Engineer: The target is the type VI secretion system protein TssL, long form, from Sulfitobacter sediminilitoris, possibly a single domain of it: MIDSGPVAALQRRAPPPPPAPPAPAEEVRLQKVVTFLQKEIDEGIVNVFQKGNTLVIRIAGSNMFGSGSDQLTDDFIEPIARVANALNEEPGPVIITGHSDNVPIKSSRFPSNMHLSLARAKSVMASMAKTIQDPNRLTAEGRAEKEPIADNSTREGRAKNRRIEVLLVQEAS

The starting design is a 67-residue minibinder: QSIFDKFPPRTRKYARAFLRRLLEVGSPNVEPNPDDVSSSLQNFADQHNGGGKYSPEDILRMRRELQ

How does it sit?

Analyst: Every structure and outcome here comes from prediction, with no binding measured. On the binder's first helix, Thr11, Tyr14, Ala17 and Phe18 cover the target's Pro93, Asn136, Arg137 and Thr139, while Lys13 and Arg21 form salt bridges with target Glu171 and Glu141. On the second helix, Asn43, Gln47 and His48 hydrogen-bond to the target strand from Leu138 to Ala140, and Asp36 pairs with target Lys146. This design is the first template, the running best on which each candidate is built and judged.

Engineer: Binder Arg10 only grazes target Asn136. What does R10I do?

Analyst: Predicted binding is essentially unchanged, and the template stays. Isoleucine grazes the same residue, so neither side chain seems to contribute much.

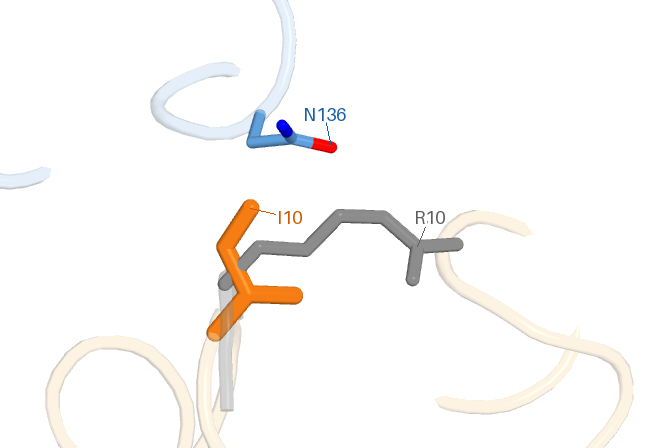
R10I beside target Asn136, with the old side chain gray, the new one orange and target residues blue. The close-ups each come from a single predicted structure, whose polar contacts are dashed; the text follows the consensus of the predictions, so the two can differ.

Engineer: What about T11I with Y14D? Thr11 rests on target Asn136, while Tyr14 lies against Pro93, Asn136 and Arg137 and hydrogen-bonds to Asp134.

Analyst: That candidate is a poorer predicted binder, with no reliable placement on the target. Aspartate probably cannot cover the ring's patch and may repel target Asp134, though T11I could share the blame.

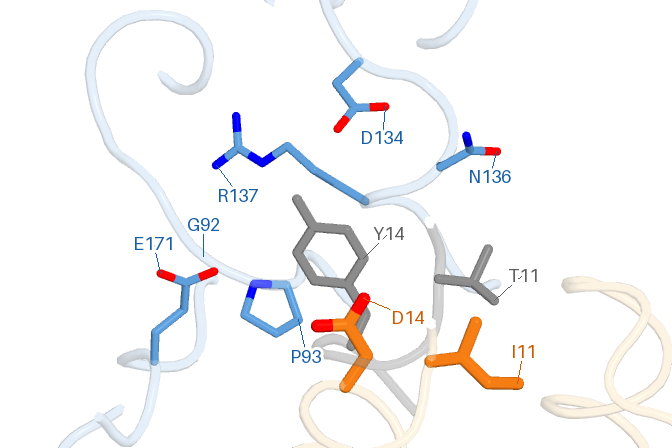
T11I and Y14D with target Pro93, Asp134, Asn136 and Arg137.

Engineer: Ser39, on the binder's second helix, has no consistent target contact. How does S39V fare?

Analyst: Predicted binding is much stronger, and this becomes the template. Val39 settles against Met114 and His115 on a target helix, likely burying surface that the small, polar serine leaves open. Binder Phe18 also gains contact with target Pro93, Arg137 and Leu138, although some interactions go, including the Lys13 salt bridge.

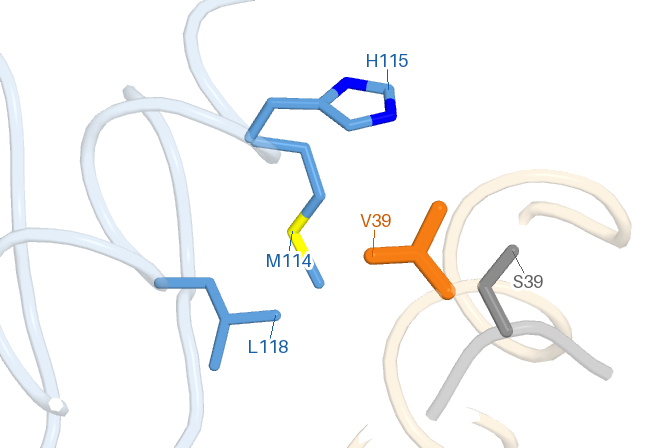
S39V with target Met114, His115 and Leu118.

Engineer: And V37K with N43S, on the same helix? Val37 has no regular partner. Asn43 touches target Leu118 and hydrogen-bonds to Lys122 and the Ala140 backbone.

Analyst: Together they are expected to enhance affinity, and both enter the template. Lys37 has no regular partner either, while Ser43 keeps Leu118 and the Lys122 bond. Binder Gln47 now bonds to the target's Ala140 backbone and the Lys13 salt bridge returns, though bonds to the target's Leu138 backbone disappear. The smaller serine may let the helix reseat, but neither replacement is tested alone.

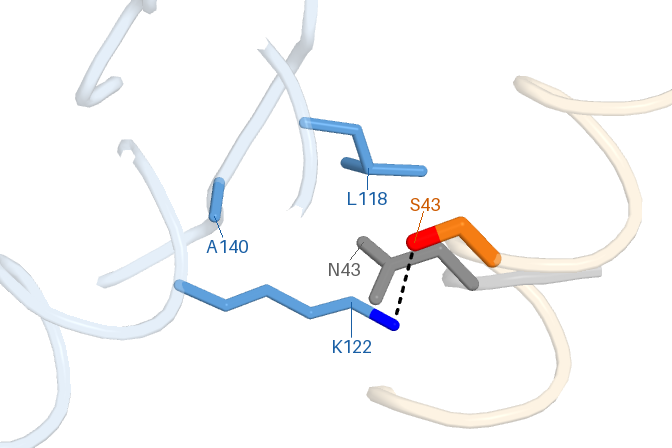
N43S with target Leu118, Lys122 and Ala140.

Engineer: Binder His48 sits against target Thr139 and hydrogen-bonds to it. What happens with H48K?

Analyst: It is predicted to destabilize the complex severely, leaving no dependable pose. A flexible, charged lysine probably cannot reproduce the compact ring's fit against the strand.

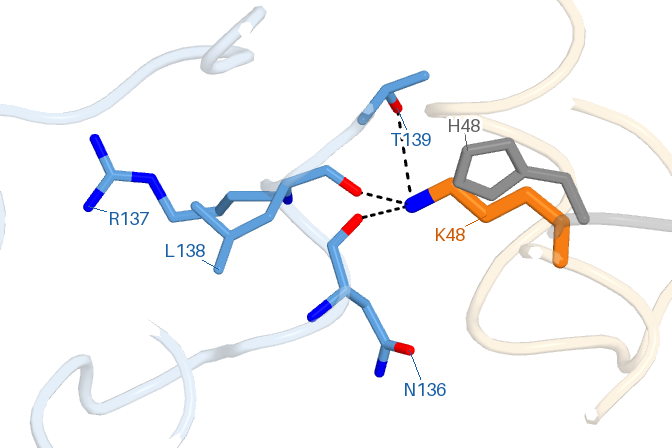
H48K with target Asn136, Arg137, Leu138 and Thr139.

Engineer: Suppose that histidine changes through H48V, alongside F18N. Binder Phe18 touches target Pro93, Ile95, Arg137, Leu138 and Thr139.

Analyst: Predicted binding is far weaker, and the binder's position becomes uncertain. Asparagine lacks the broad nonpolar face of phenylalanine, and valine's side chain cannot hydrogen-bond. Either loss could be responsible.

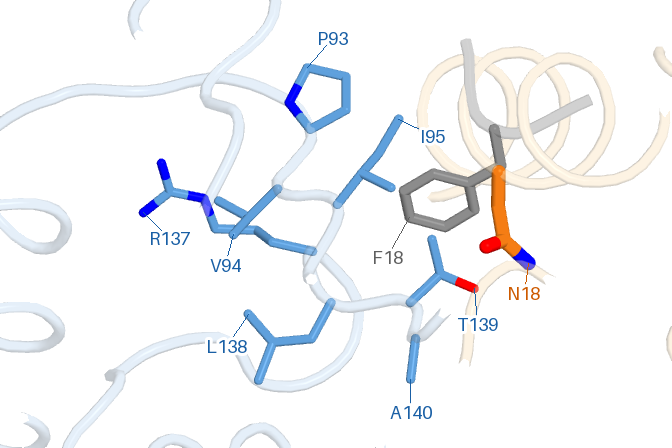
F18N, laid onto the earlier design's pose, with target Pro93, Ile95 and Thr139.

Engineer: Asp36, on the second helix, contacts target Met114 and forms a salt bridge with Lys146. What does D36E give?

Analyst: A much poorer predicted binder. Glutamate keeps both interactions. Elsewhere, binder Gln47 loses its packing against target Ala140 and binder His48 regains a backbone bond. These shifts do not explain so large a drop.

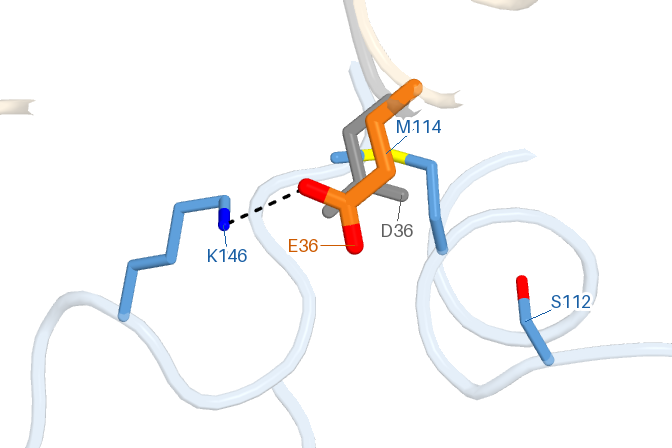
D36E with target Ser112, Met114 and Lys146.

Engineer: What about D36W at that position, together with S40N? Binder Ser40 only brushes target Met114 and Gly142.

Analyst: The pair is expected to reduce affinity sharply. Trp36 lies against target Met114, Arg143 and Lys146, while Asn40 touches Glu141 and bonds to the Gly142 backbone. However, the salt bridge is gone, and binder Phe18 slips off target Pro93 and Ile95. Those losses may outweigh the added contacts.

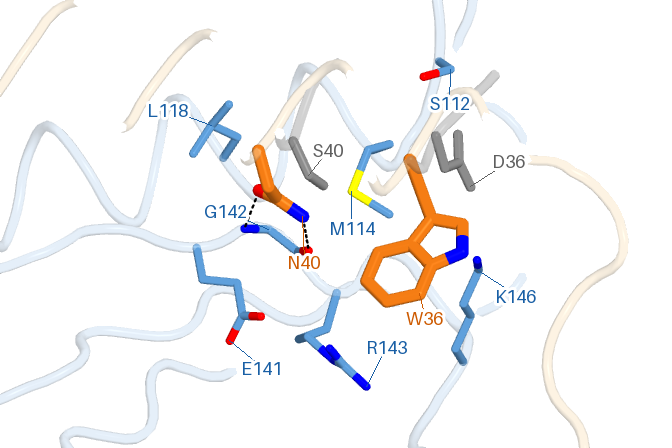
D36W and S40N with target Met114, Glu141, Gly142, Arg143 and Lys146.

Engineer: Gly50 lies in a binder loop without a lasting target contact. How does G50K do?

Analyst: Predicted binding is much weaker, and no trustworthy pose emerges. Glycine allows backbone angles that other residues resist, so the loop may need it, but the contacts offer no explanation.

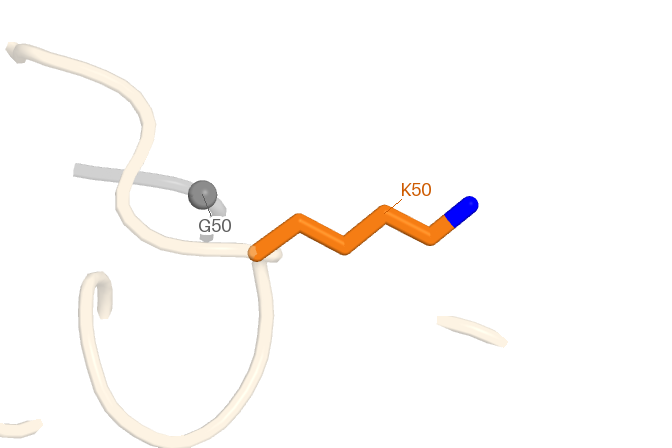
G50K, with no target residue near enough to draw.

Engineer: Phe44, on the second helix, makes only glancing contact with target Thr139. What follows from F44Y?

Analyst: This replacement is predicted to destabilize the complex greatly, and the binder cannot be placed with confidence. Perhaps the added hydroxyl finds no good partner in this template's local packing.

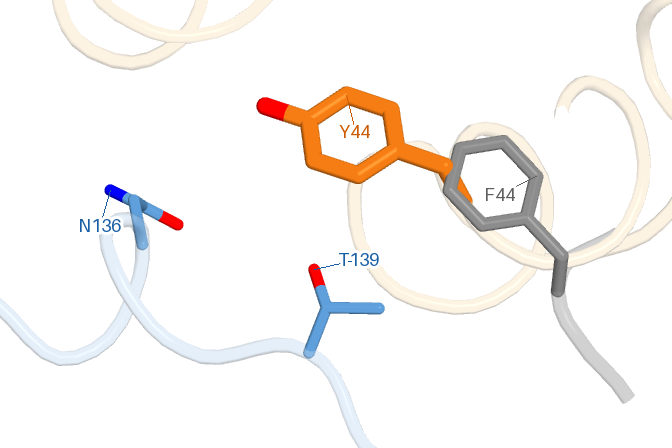
F44Y with target Asn136 and Thr139.

Engineer: And R63L? Arg63 is on the binder's third helix, with no persistent target contact.

Analyst: That candidate is a far poorer predicted binder. Leu63 does not engage the target either, yet binder Arg10, Arg21 and Leu22 lose contacts, while Glu31 gains contact with target Lys146. An indirect effect through the fold is possible, but the cause is unclear.

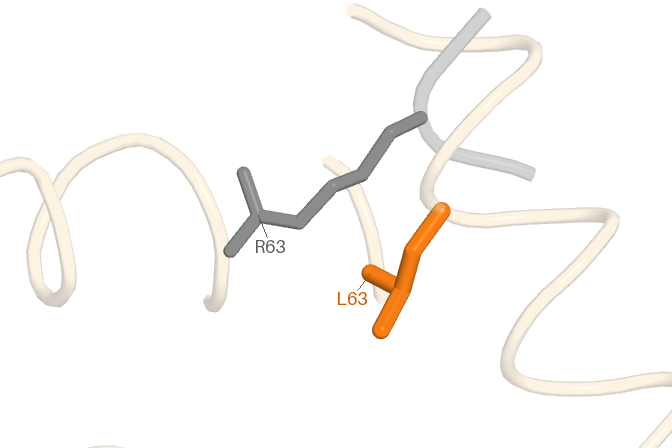
R63L, with the old binder laid onto the new pose and no target residue close enough to show.

Engineer: What if S40L and F44Y come together? Ser40 skims target Met114 and Gly142, and Phe44 skims Thr139.

Analyst: The combination is predicted to stabilize the complex, and it becomes the template. Leu40 and Tyr44 both press against target Glu141, and the tyrosine hydrogen-bonds to it. Since F44Y alone is strongly unfavorable, leucine may create the packing that lets the hydroxyl reach this partner. What S40L does alone is unknown.

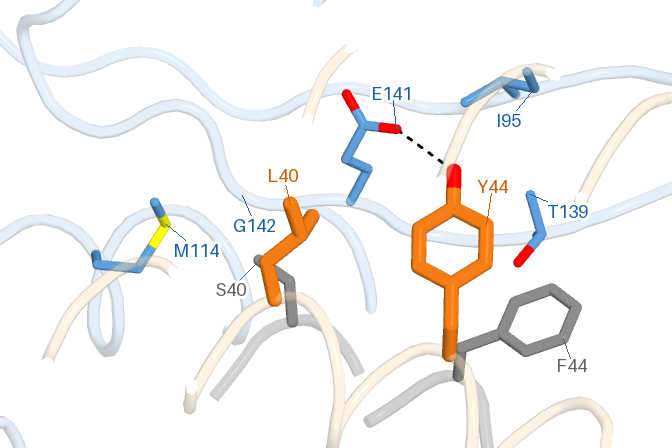
S40L and F44Y with target Thr139, Glu141 and Gly142.

Engineer: Consider R21Y with E31F. Binder Arg21 touches target Ile95 and pairs with Glu141, close to the like charge of Arg143. Glu31, in a binder loop, pairs with target Lys146.

Analyst: Predicted binding is far weaker. The pose shifts, with Tyr21 against target Ile95, Leu167 and Val169 and Phe31 lacking a steady partner. Binder Phe18 also leaves target Pro93 and Arg137. The new nonpolar contacts apparently cannot repay that and the lost salt bridges, though the replacements' separate effects are unresolved.

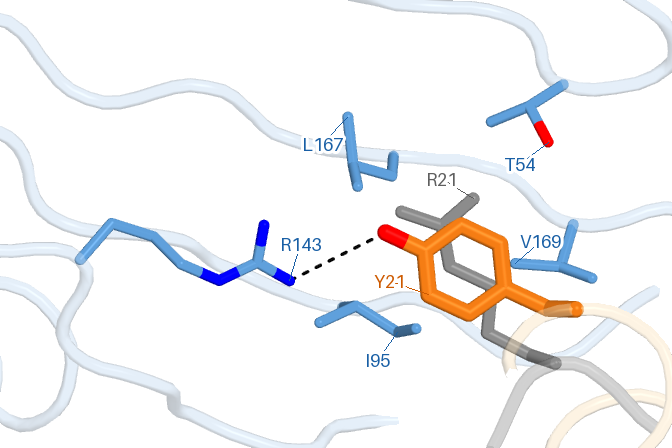
R21Y, with the old binder laid onto the new pose, beside target Ile95, Arg143, Leu167 and Val169.

Engineer: How about R20Q with Q47E? Binder Arg20 has no stable target contact. Gln47 rests on target Ala140 and hydrogen-bonds to its backbone and to Thr139.

Analyst: They are expected to reduce affinity greatly, and the pose is left undetermined. Glutamine's amide can donate hydrogen bonds, whereas charged glutamate only accepts them, which plausibly suits this strand badly. A contribution from R20Q cannot be excluded.

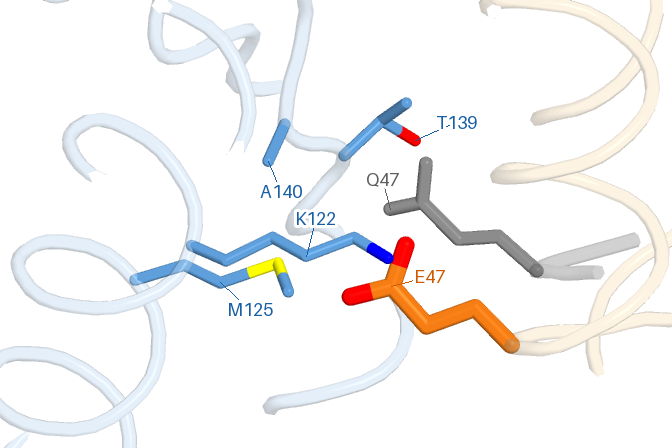
Q47E with target Lys122, Met125, Thr139 and Ala140.

Engineer: Binder Ser43 touches target Leu118, and binder His48 still bonds to target Thr139. What do S43W and H48L do together?

Analyst: They make a much poorer predicted binder, with no reliable arrangement on the target. Tryptophan may crowd the target helix, and leucine cannot supply histidine's hydrogen bond. The latter fits the other His48 replacements, although this candidate does not isolate it.

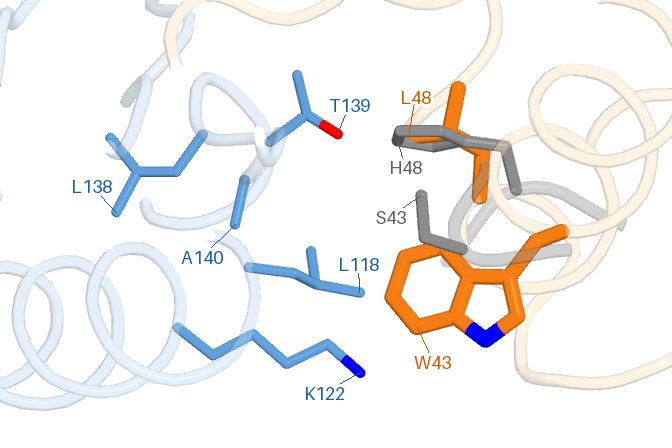
S43W and H48L, laid onto the earlier design's pose, with target Leu118, Lys122 and Thr139.

Engineer: Neither Arg20 nor Ala45, on the binder's first and second helices, holds a target contact. What about R20K with A45F?

Analyst: Predicted binding is much weaker. The new residues hold none either, but binder Thr11 loses target Asn136 and binder Lys13 loses target Glu171. The bulky phenylalanine might disturb how the helices fit together, although that is a guess with both positions changed.

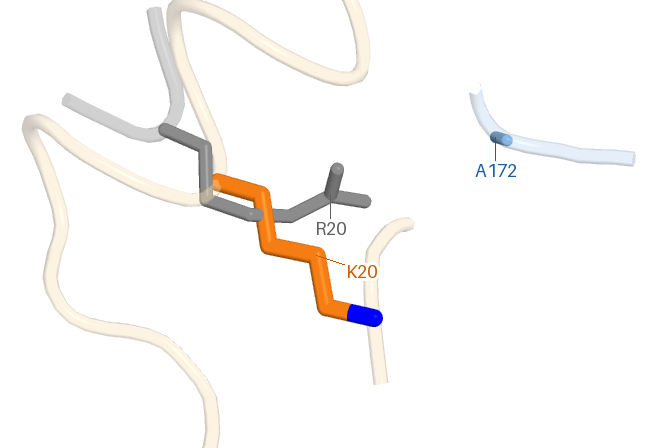
R20K with target Ala172.

Engineer: Binder Lys13 lies against target Glu171 and forms a salt bridge with it. How does K13Y fare?

Analyst: It is predicted to destabilize the complex markedly, and no convincing pose remains. Tyrosine has no positive charge, so the likely cost is an attraction that helps position the first helix.

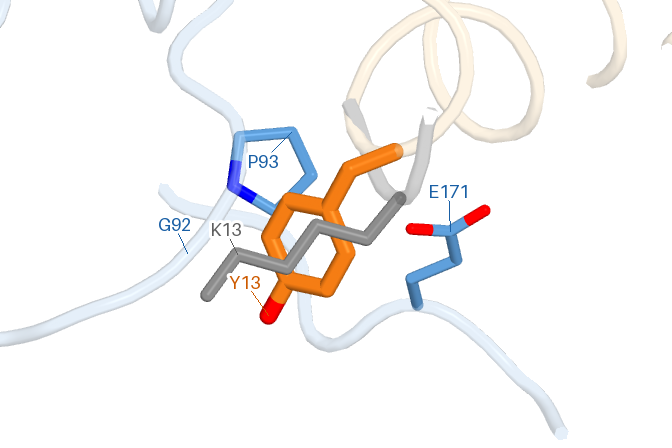
K13Y with target Gly92, Pro93 and Glu171.

Engineer: And D36E on the current template? Here Asp36 touches target Met114 and Lys146, with a salt bridge to the lysine.

Analyst: Again it is expected to reduce affinity greatly. Glu36 keeps Met114 and the salt bridge but comes near the negative charge of target Glu145, and binder Lys13 loses target Glu171. Repulsion may contribute here, but it does not appear in the earlier D36E candidate, so a poor fit for the longer side chain is the more general inference.

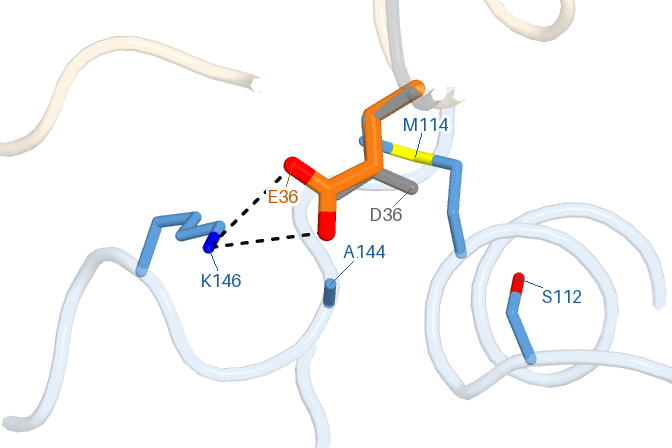
D36E with target Ser112, Met114, Ala144 and Lys146.

Engineer: Which design comes out best overall?

Analyst: The template carrying V37K, S39V, S40L, N43S and F44Y. Its predicted binding is far stronger than the starting design's, and its interface is modelled with confidence. Its sequence is: QSIFDKFPPRTRKYARAFLRRLLEVGSPNVEPNPDDKSVLLQSYADQHNGGGKYSPEDILRMRRELQ

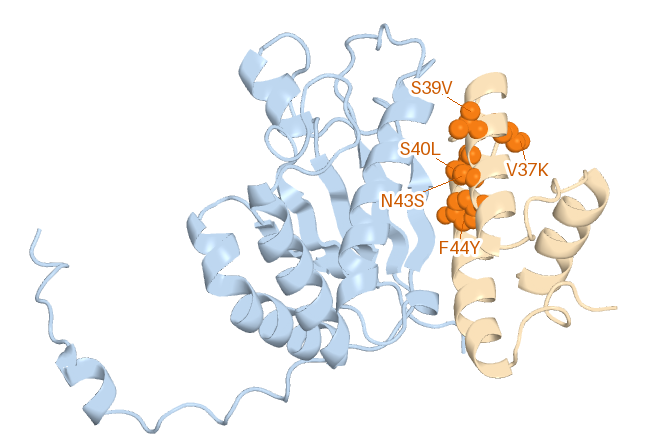
The whole final complex, with the target pale blue, the binder pale orange and side chains that differ from the start as orange spheres.

Engineer: So what does this target want from a binder?

Analyst: The predictions favor aromatic residues at binder positions 14 and 18, covering the target around Pro93, Ile95 and Arg137, with Gln47 and His48 hydrogen-bonding to the target strand at Thr139 and Ala140. Around that core they favor complementary charges: binder Lys13 for target Glu171, Arg21 for Glu141, and Glu31 and the short Asp36 for Lys146.

The clearest single gain is a small nonpolar side chain, valine, at binder position 39, against target Met114 and His115. Serine is accommodated at 43, and Leu40 and Tyr44 are favored as a pair around target Glu141.

The predictions argue against trading salt bridges for aromatic bulk, lengthening Asp36, replacing His48, or introducing Tyr44 without Leu40. They also favor keeping binder Gly50 and Arg63, since a residue with no steady target contact is not necessarily free to change.